Design review: a minibinder against a Francisellaceae YCII-related protein

The target is a YCII-related domain-containing protein from Francisellaceae, and the sequence used here may represent a single domain of it.

Target sequence: MQIHIIDLHYLVEENEVAKIRPAHRDFLDIGYKEGVFLASGPKIPKTGGIILALGSIETIKKFIKKDPFYLHEIAKYSFKTFDAVKHADVLTNL

The site is mostly helical and combines hydrophobic side chains with charged and polar ones. The binder is a 68-residue minibinder that meets it mainly through two strands.

Starting binder sequence: SKELSDEELDELAEEIREYVIKKYPGKSVEVKLAGALKYLEEKGLLKYVDVLVSYSIKGVYVSIFPAR

The two are predicted to dock like this:
């Protein structure tokens, strides 16, 4: 099972990030509903966020191009993929 | 069933973007979103897609996704 780690690095200060964050969260909710996103949240320290995604990298990149954080240039995106050869049972039925 | 291609979704997003910018100049994102939903309803697409509207100093953007 391939899991994609999508790393978001903020390009702007928190006050600008906060203006777009509600729209970004609505985008994430659509990703959860469609089964594309597994989990997401801010990094520690909060220099950006992480999105965990499932499916083809092509599908994920199409979805990401519709993210308000992408569209408004709030964050820079990078991608890492790993094969979850071991995983918790909660992921078995995805 | 009504499945829109990626190209059709992109075209629809640009149509809605142009429409809400022209129809609701200076209005909030909430007003523009309500306008986008009405546009989709008039085209018979409201239950087949999800729509987001956002804006900043960089402009107004509309994103369209297939709905489940």
């Amino acid at each position: 099972m391939q899991i994609h780690i999508i790393d978001l690095h903020y390009l702007v200060e928190e006050n600008e990030v906060a203006k777009i964050r509600p729209a970004h969260r609505d985008f994430l909710d659509i990703g959860y509903k469609e089964g594309v996103f597994l989990a997401s949240g801010p990094k520690i320290p909060k220099t950006g966020g992480i999105i965990l995604a499932l499916g083809s990298i092509e599908t994920i990149k199409k979805f990401i191009k519709k993210d308000p954080f992408y569209l408004h240039e709030i964050a820079k995106y990078s991608f890492k993929t790993f094969d979850a050869v071991k995983h918790a049972d909660v992921l078995t039925n995805l | 069933s009504k499945e829109l291609s990626d190209e059709e979704l992109d075209e629809l997003a640009e149509e809605i973007r142009e429409y809400v910018i022209k129809k609701y100049p200076g209005k909030s994102v909430e007003v523009k979103l309500a306008g986008a939903l009405k546009y989709l309803e008039e085209k018979g697409l409201l239950k087949y897609v999800d729509v987001l509207v956002s804006y900043s100093i960089k402009g107004v953007y509309v994103s369209i996704f297939p709905a489940r």

In the starting complex, the binder's first strand lies against target D26, F27, I30, P68 and H72, while its second reaches target F27, I30, F63, K66, L71 and H72. All structures and binding outcomes described here come from computation, and none has been measured. Each variant is made from, and compared with, the incumbent, meaning the best design at that point.

1. Predicted affinity for the Y55Q variant goes up. This position in the binder's first strand only grazes target I20 and H72, whether it holds tyrosine or glutamine. A large aromatic ring gives way to a flexible amide with no new interaction, so the contacts do not explain the gain. Y55Q is carried forward.

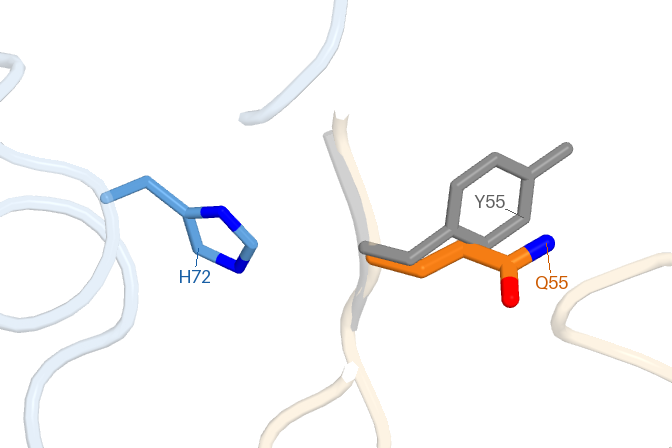
Y55Q beside target H72, with the old side chain in gray, the new one in orange and the target in blue. Each close-up shows one of several predicted models, with close polar atoms joined by dashes; the text follows the consensus of the predictions, so the two can differ.

2. The S56Q mutation severely compromises predicted affinity. Binder S56, in the first strand, rests against target H72 and hydrogen-bonds to it. Glutamine still touches H72 and reaches target I20, but the hydrogen bond is gone. Binder S54 also loses its packing against H72, and binder K58 its packing against H72 and E73, suggesting that the longer side chain crowds its neighbours off the target. S56 stays.

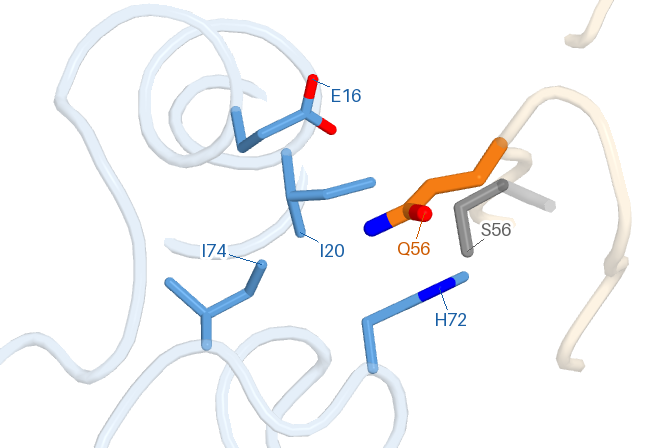
S56Q with target E16, I20, H72 and I74.

3. Carrying F65Y, the modelled complex appears far less stable than the incumbent. Binder F65, in the second strand, nestles among target F27, I30, F63 and K66. Tyrosine loses the F27 contact, although it hydrogen-bonds to the K66 backbone and binder D10 gains a salt bridge to K66. The added hydroxyl probably shifts the ring within a hydrophobic pocket, at a cost these polar contacts cannot repay. F65 is retained.

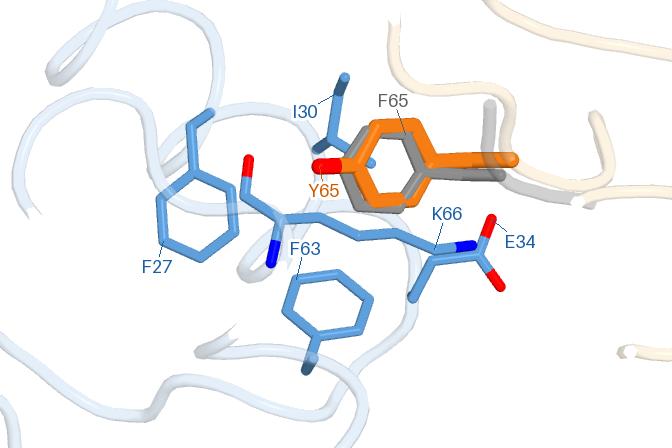
F65Y with target F27, I30, E34, F63 and K66.

4. For the D50N variant, the interface is predicted to bind about as well as before. Binder D50, in the first strand, forms a salt bridge with target K33 but also sits near the negatively charged E34. Neutral asparagine gives up both interactions and only brushes target I30. The lost attraction and the relieved repulsion may roughly cancel. The incumbent stands.

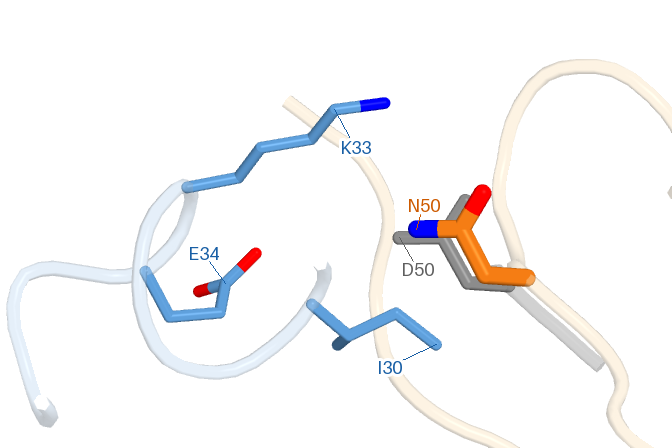
D50N with target I30, K33 and E34.

5. Binding after S63E is essentially unchanged in the prediction. Binder S63, in the second strand, touches target K66 and hydrogen-bonds to its backbone. Glutamate loses that bond and lies against K66 and L71 without forming a salt bridge, while binder Y61 gains a hydrogen bond to the target L71 backbone. This looks like an even trade, and the mutation is not kept.

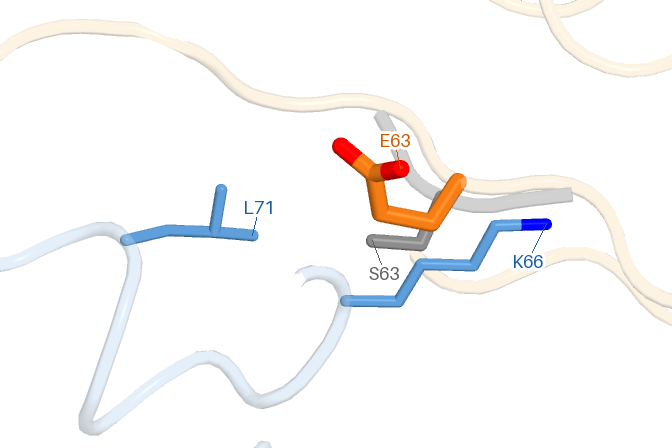
S63E with target K66 and L71.

6. Predicted affinity for the L52I variant rises. Leucine and isoleucine at this first-strand position both contact target D26, F27 and I30, so a change of partners is not the explanation. Isoleucine branches next to the backbone and generally favors strands, so it may steady the strand or fit the same surface more closely. L52I joins Y55Q in the incumbent.

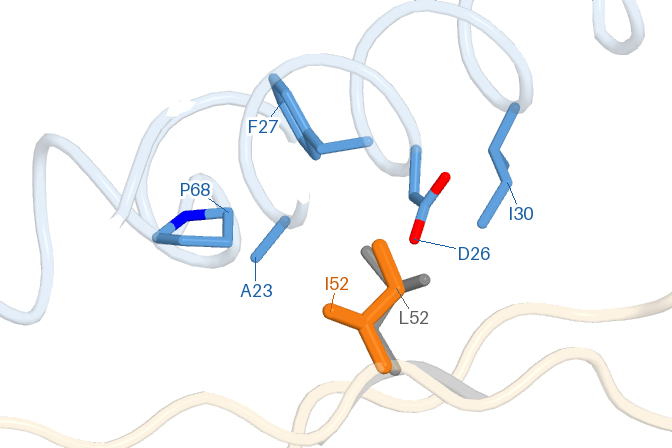
L52I with target A23, D26, F27, I30 and P68.

7. Together, D6W, F65M and R68D sharply reduce predicted affinity. In the incumbent, D6 in the first helix forms a salt bridge with target K62, F65 fills the hydrophobic pocket, and loop residue R68 lightly touches target K33 and E34. The variant cannot be placed reliably on the target, so its contacts are unknown. Losing the salt bridge, losing the aromatic ring and reversing the loop charge could each contribute. None of these mutations is kept.

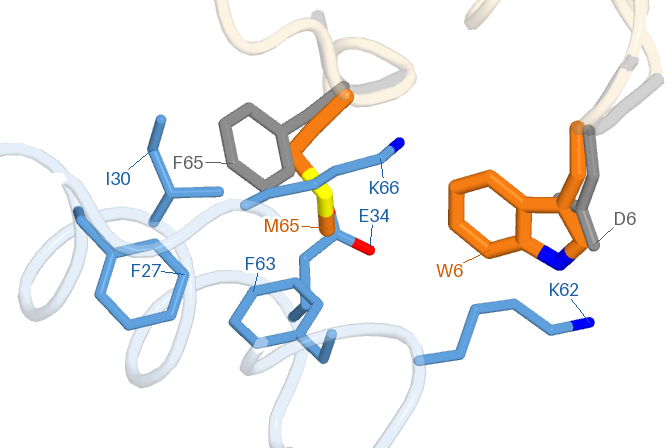
F65M and D6W laid onto the earlier design's pose, with target F27, I30, E34, K62, F63 and K66.

8. With S54N, the modelled complex appears much less stable than the incumbent. Binder S54, in the first strand, both hydrogen-bonds to target H72 and sits snugly against it. Asparagine keeps a hydrogen bond to H72 but leans against target A23 instead. The bond alone seems insufficient, and serine's small size probably allows a closer fit around the histidine. S54 stays.

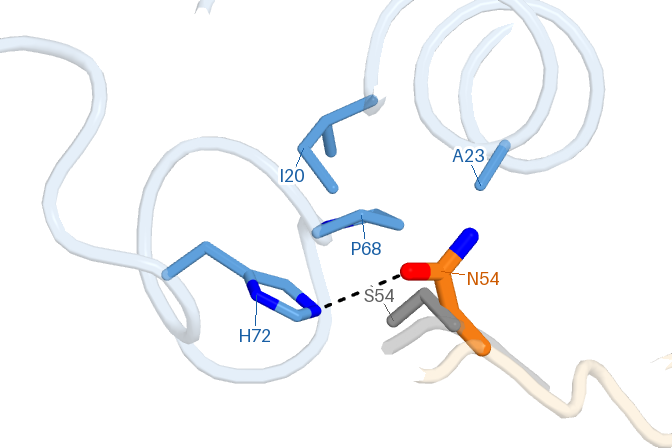
S54N with target I20, A23, P68 and H72.

9. For the variant combining L33K, D50L and I64V, the interface is predicted to bind better. Binder position 33, in the second helix, goes from no persistent contact to a glancing one with target D26. Binder position 50 trades its salt bridge with target K33 for hydrophobic contact with target I30. Position 64, in the second strand, keeps its backbone hydrogen bond to target K66. Extra nonpolar cover over I30 is a plausible cause, but no mutation is isolated here. All three are carried forward.

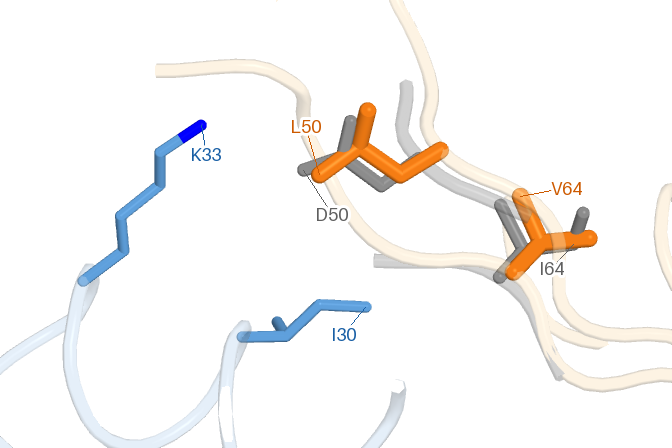
D50L and I64V with target I30 and K33.

10. The F65A mutation greatly weakens predicted affinity. Where phenylalanine touches target F27, I30, F63 and K66, alanine reaches only I30. Binder S63 also loses its packing against K66, and binder V64 its backbone hydrogen bond to that residue. The ring therefore seems both to fill the pocket and to hold the second strand against the target. The incumbent is unchanged.

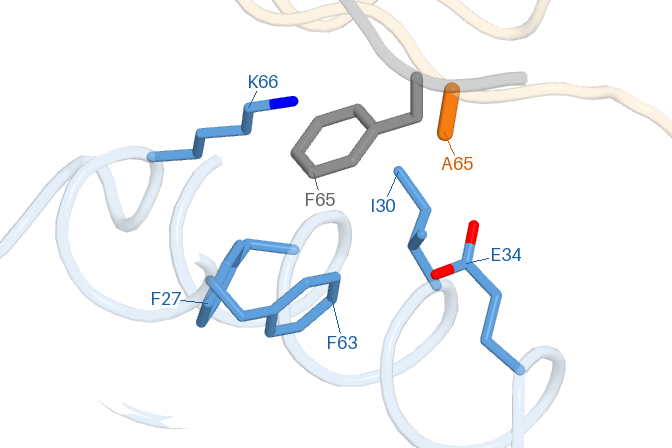
F65A with target F27, I30, E34, F63 and K66.

11. Carrying K58R, the modelled complex appears about as stable as the incumbent. Binder K58, in the loop between the strands, lies against target H72 and E73 and forms a salt bridge with E73. Arginine preserves all of this and adds a hydrogen bond to the H72 backbone, with no evident benefit. Either long, positive side chain seems to suit the position, and K58 remains.

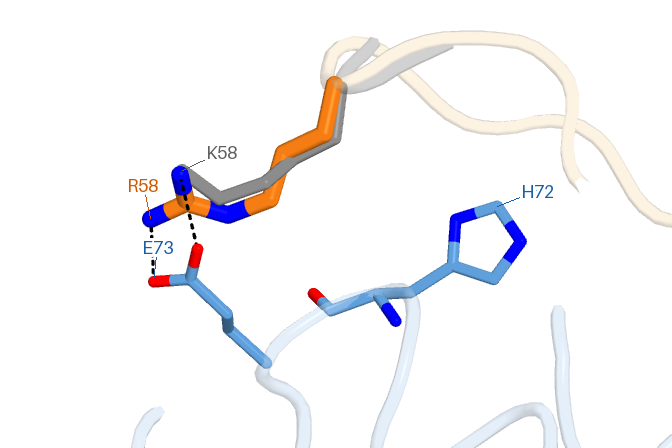
K58R with target H72 and E73.

12. For the F65S variant, the interface is predicted to bind far worse. No dependable binding geometry emerges, so serine's contacts cannot be described. A small polar side chain is presumably unable to replace the ring among target F27, I30, F63 and K66. Taken with the tyrosine and alanine results, this suggests that the pocket needs both bulk and a nonpolar tip. F65 stays.

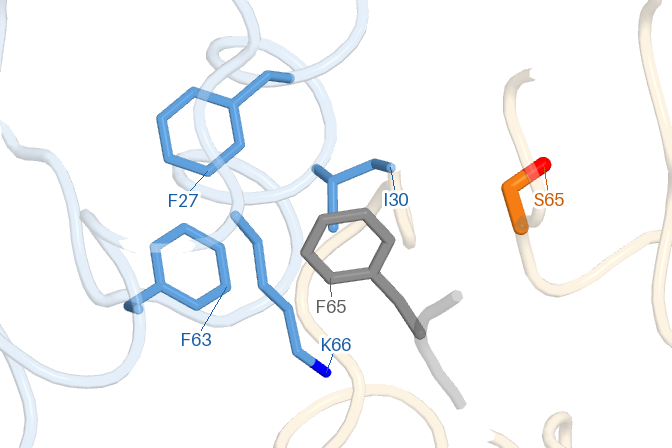
F65S laid onto the earlier design's pose, with target F27, I30, F63 and K66.

13. Binding after D10P is reduced in the prediction. In the incumbent, D10 in the first helix forms a salt bridge with target K66, whereas proline makes no lasting contact. Proline also lacks the backbone amide hydrogen used in helical hydrogen bonding, so the cost may come from disturbing the helix more than from removing the charge. The mutation is dropped.

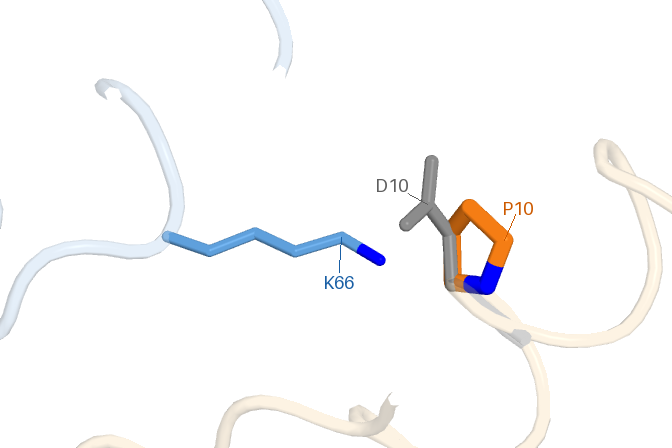
D10P with target K66.

14. Predicted affinity for the variant with I52V, S63M and P66R falls steeply. In the incumbent, I52 now contacts target A23 as well as D26, F27 and I30, S63 hydrogen-bonds to the target K66 backbone, and binder P66 in the second strand skims target E34. The variant's placement is too uncertain to assign contacts. Valine offers less hydrophobic surface, methionine lacks serine's hydroxyl, and replacing proline frees the backbone, but these effects cannot be separated. The incumbent stands.

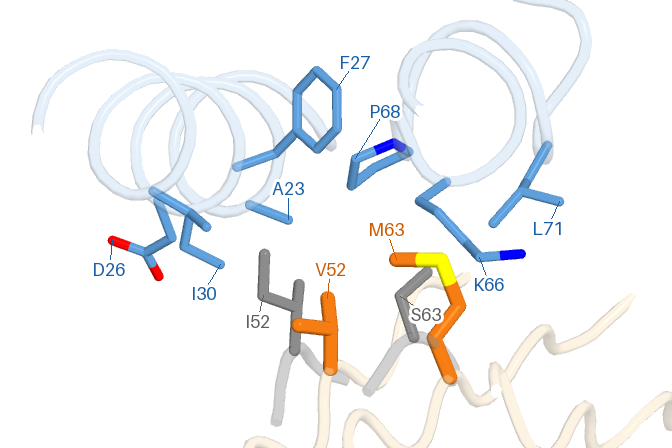
I52V and S63M with target A23, D26, F27, I30, K66, P68 and L71.

15. The D10N, I52N and R68E mutations together compromise predicted affinity. Binder N10 loses the salt bridge to target K66, and E68 loses the one that the incumbent's R68 makes with target E34. Binder N52 exchanges isoleucine's broad packing for a hydrogen bond to the target A23 backbone. Binder K33 gains a salt bridge to target D26, and binder S54 gains contact with target P68, without making up the difference. Lost hydrophobic contact may matter, though it is confounded with the charge changes. None is kept.

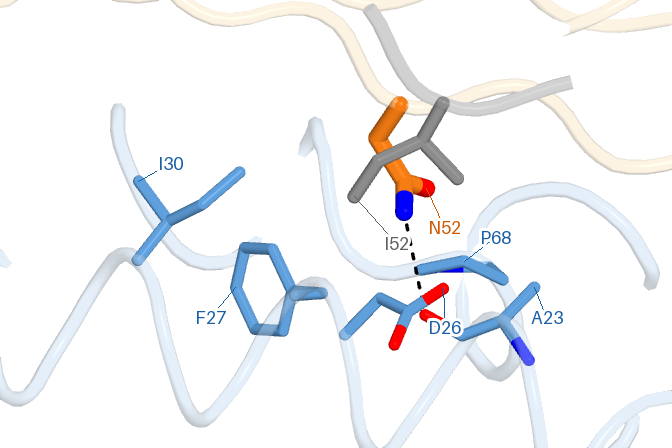
I52N with target A23, D26, F27, I30 and P68.

16. With D10Q, the modelled complex appears about as stable as the incumbent. Glutamine gives up the salt bridge to target K66 and makes no consistent contact in its place. That bridge therefore seems dispensable, and because glutamine suits a helix, the result supports a backbone explanation for D10P. D10 remains.

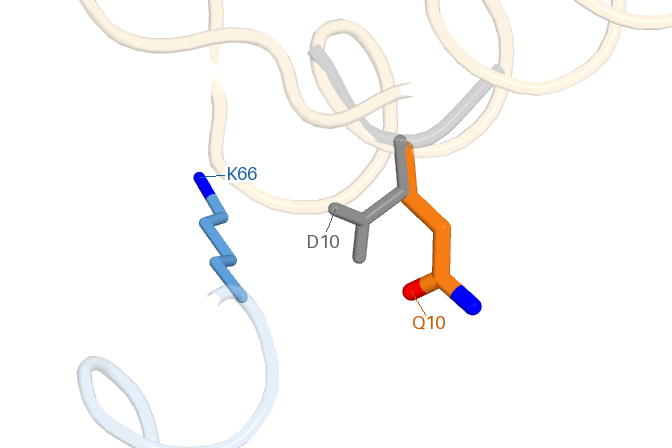
D10Q with target K66.

The best design overall is variant 9, which carries L33K, D50L, L52I, Y55Q and I64V. It is predicted to bind far better than the starting design, and its interface is modelled with confidence.

Final binder sequence: SKELSDEELDELAEEIREYVIKKYPGKSVEVKKAGALKYLEEKGLLKYVLVIVSQSIKGVYVSVFPAR

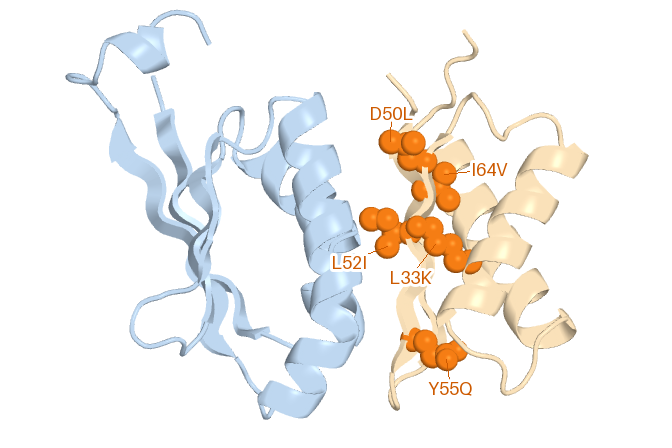
The final complex, with the target in pale blue, the binder in pale orange and the side chains that differ from the start as orange spheres.

The predictions favor a binder whose strands cover the target's hydrophobic patch at F27, I30 and F63. The clearest preference is phenylalanine at binder position 65. Isoleucine is favored over leucine at 52, and leucine at 50 extends the cover over I30, although its benefit is seen only in combination. Around target H72, the predictions favor small hydrogen-bonding side chains, with serine at both 54 and 56. Between them, glutamine is preferred to tyrosine at 55 for reasons the contacts leave open. Binder Y61 against target L71 and H72, and the backbone hydrogen bond from position 64 to target K66, complete the central interface, though neither is tested on its own.

The surrounding polar positions look more forgiving. Lysine or arginine at binder position 58 pairs with target E73, position 63 accepts serine or glutamate, and position 10 accepts aspartate or glutamine. Binder D6 and R68 form salt bridges with target K62 and E34 respectively, but their individual value is unresolved. The changes to avoid, according to the predictions, are shrinking F65 or adding a hydroxyl to it, enlarging either serine beside target H72, and placing proline at position 10 of the first helix.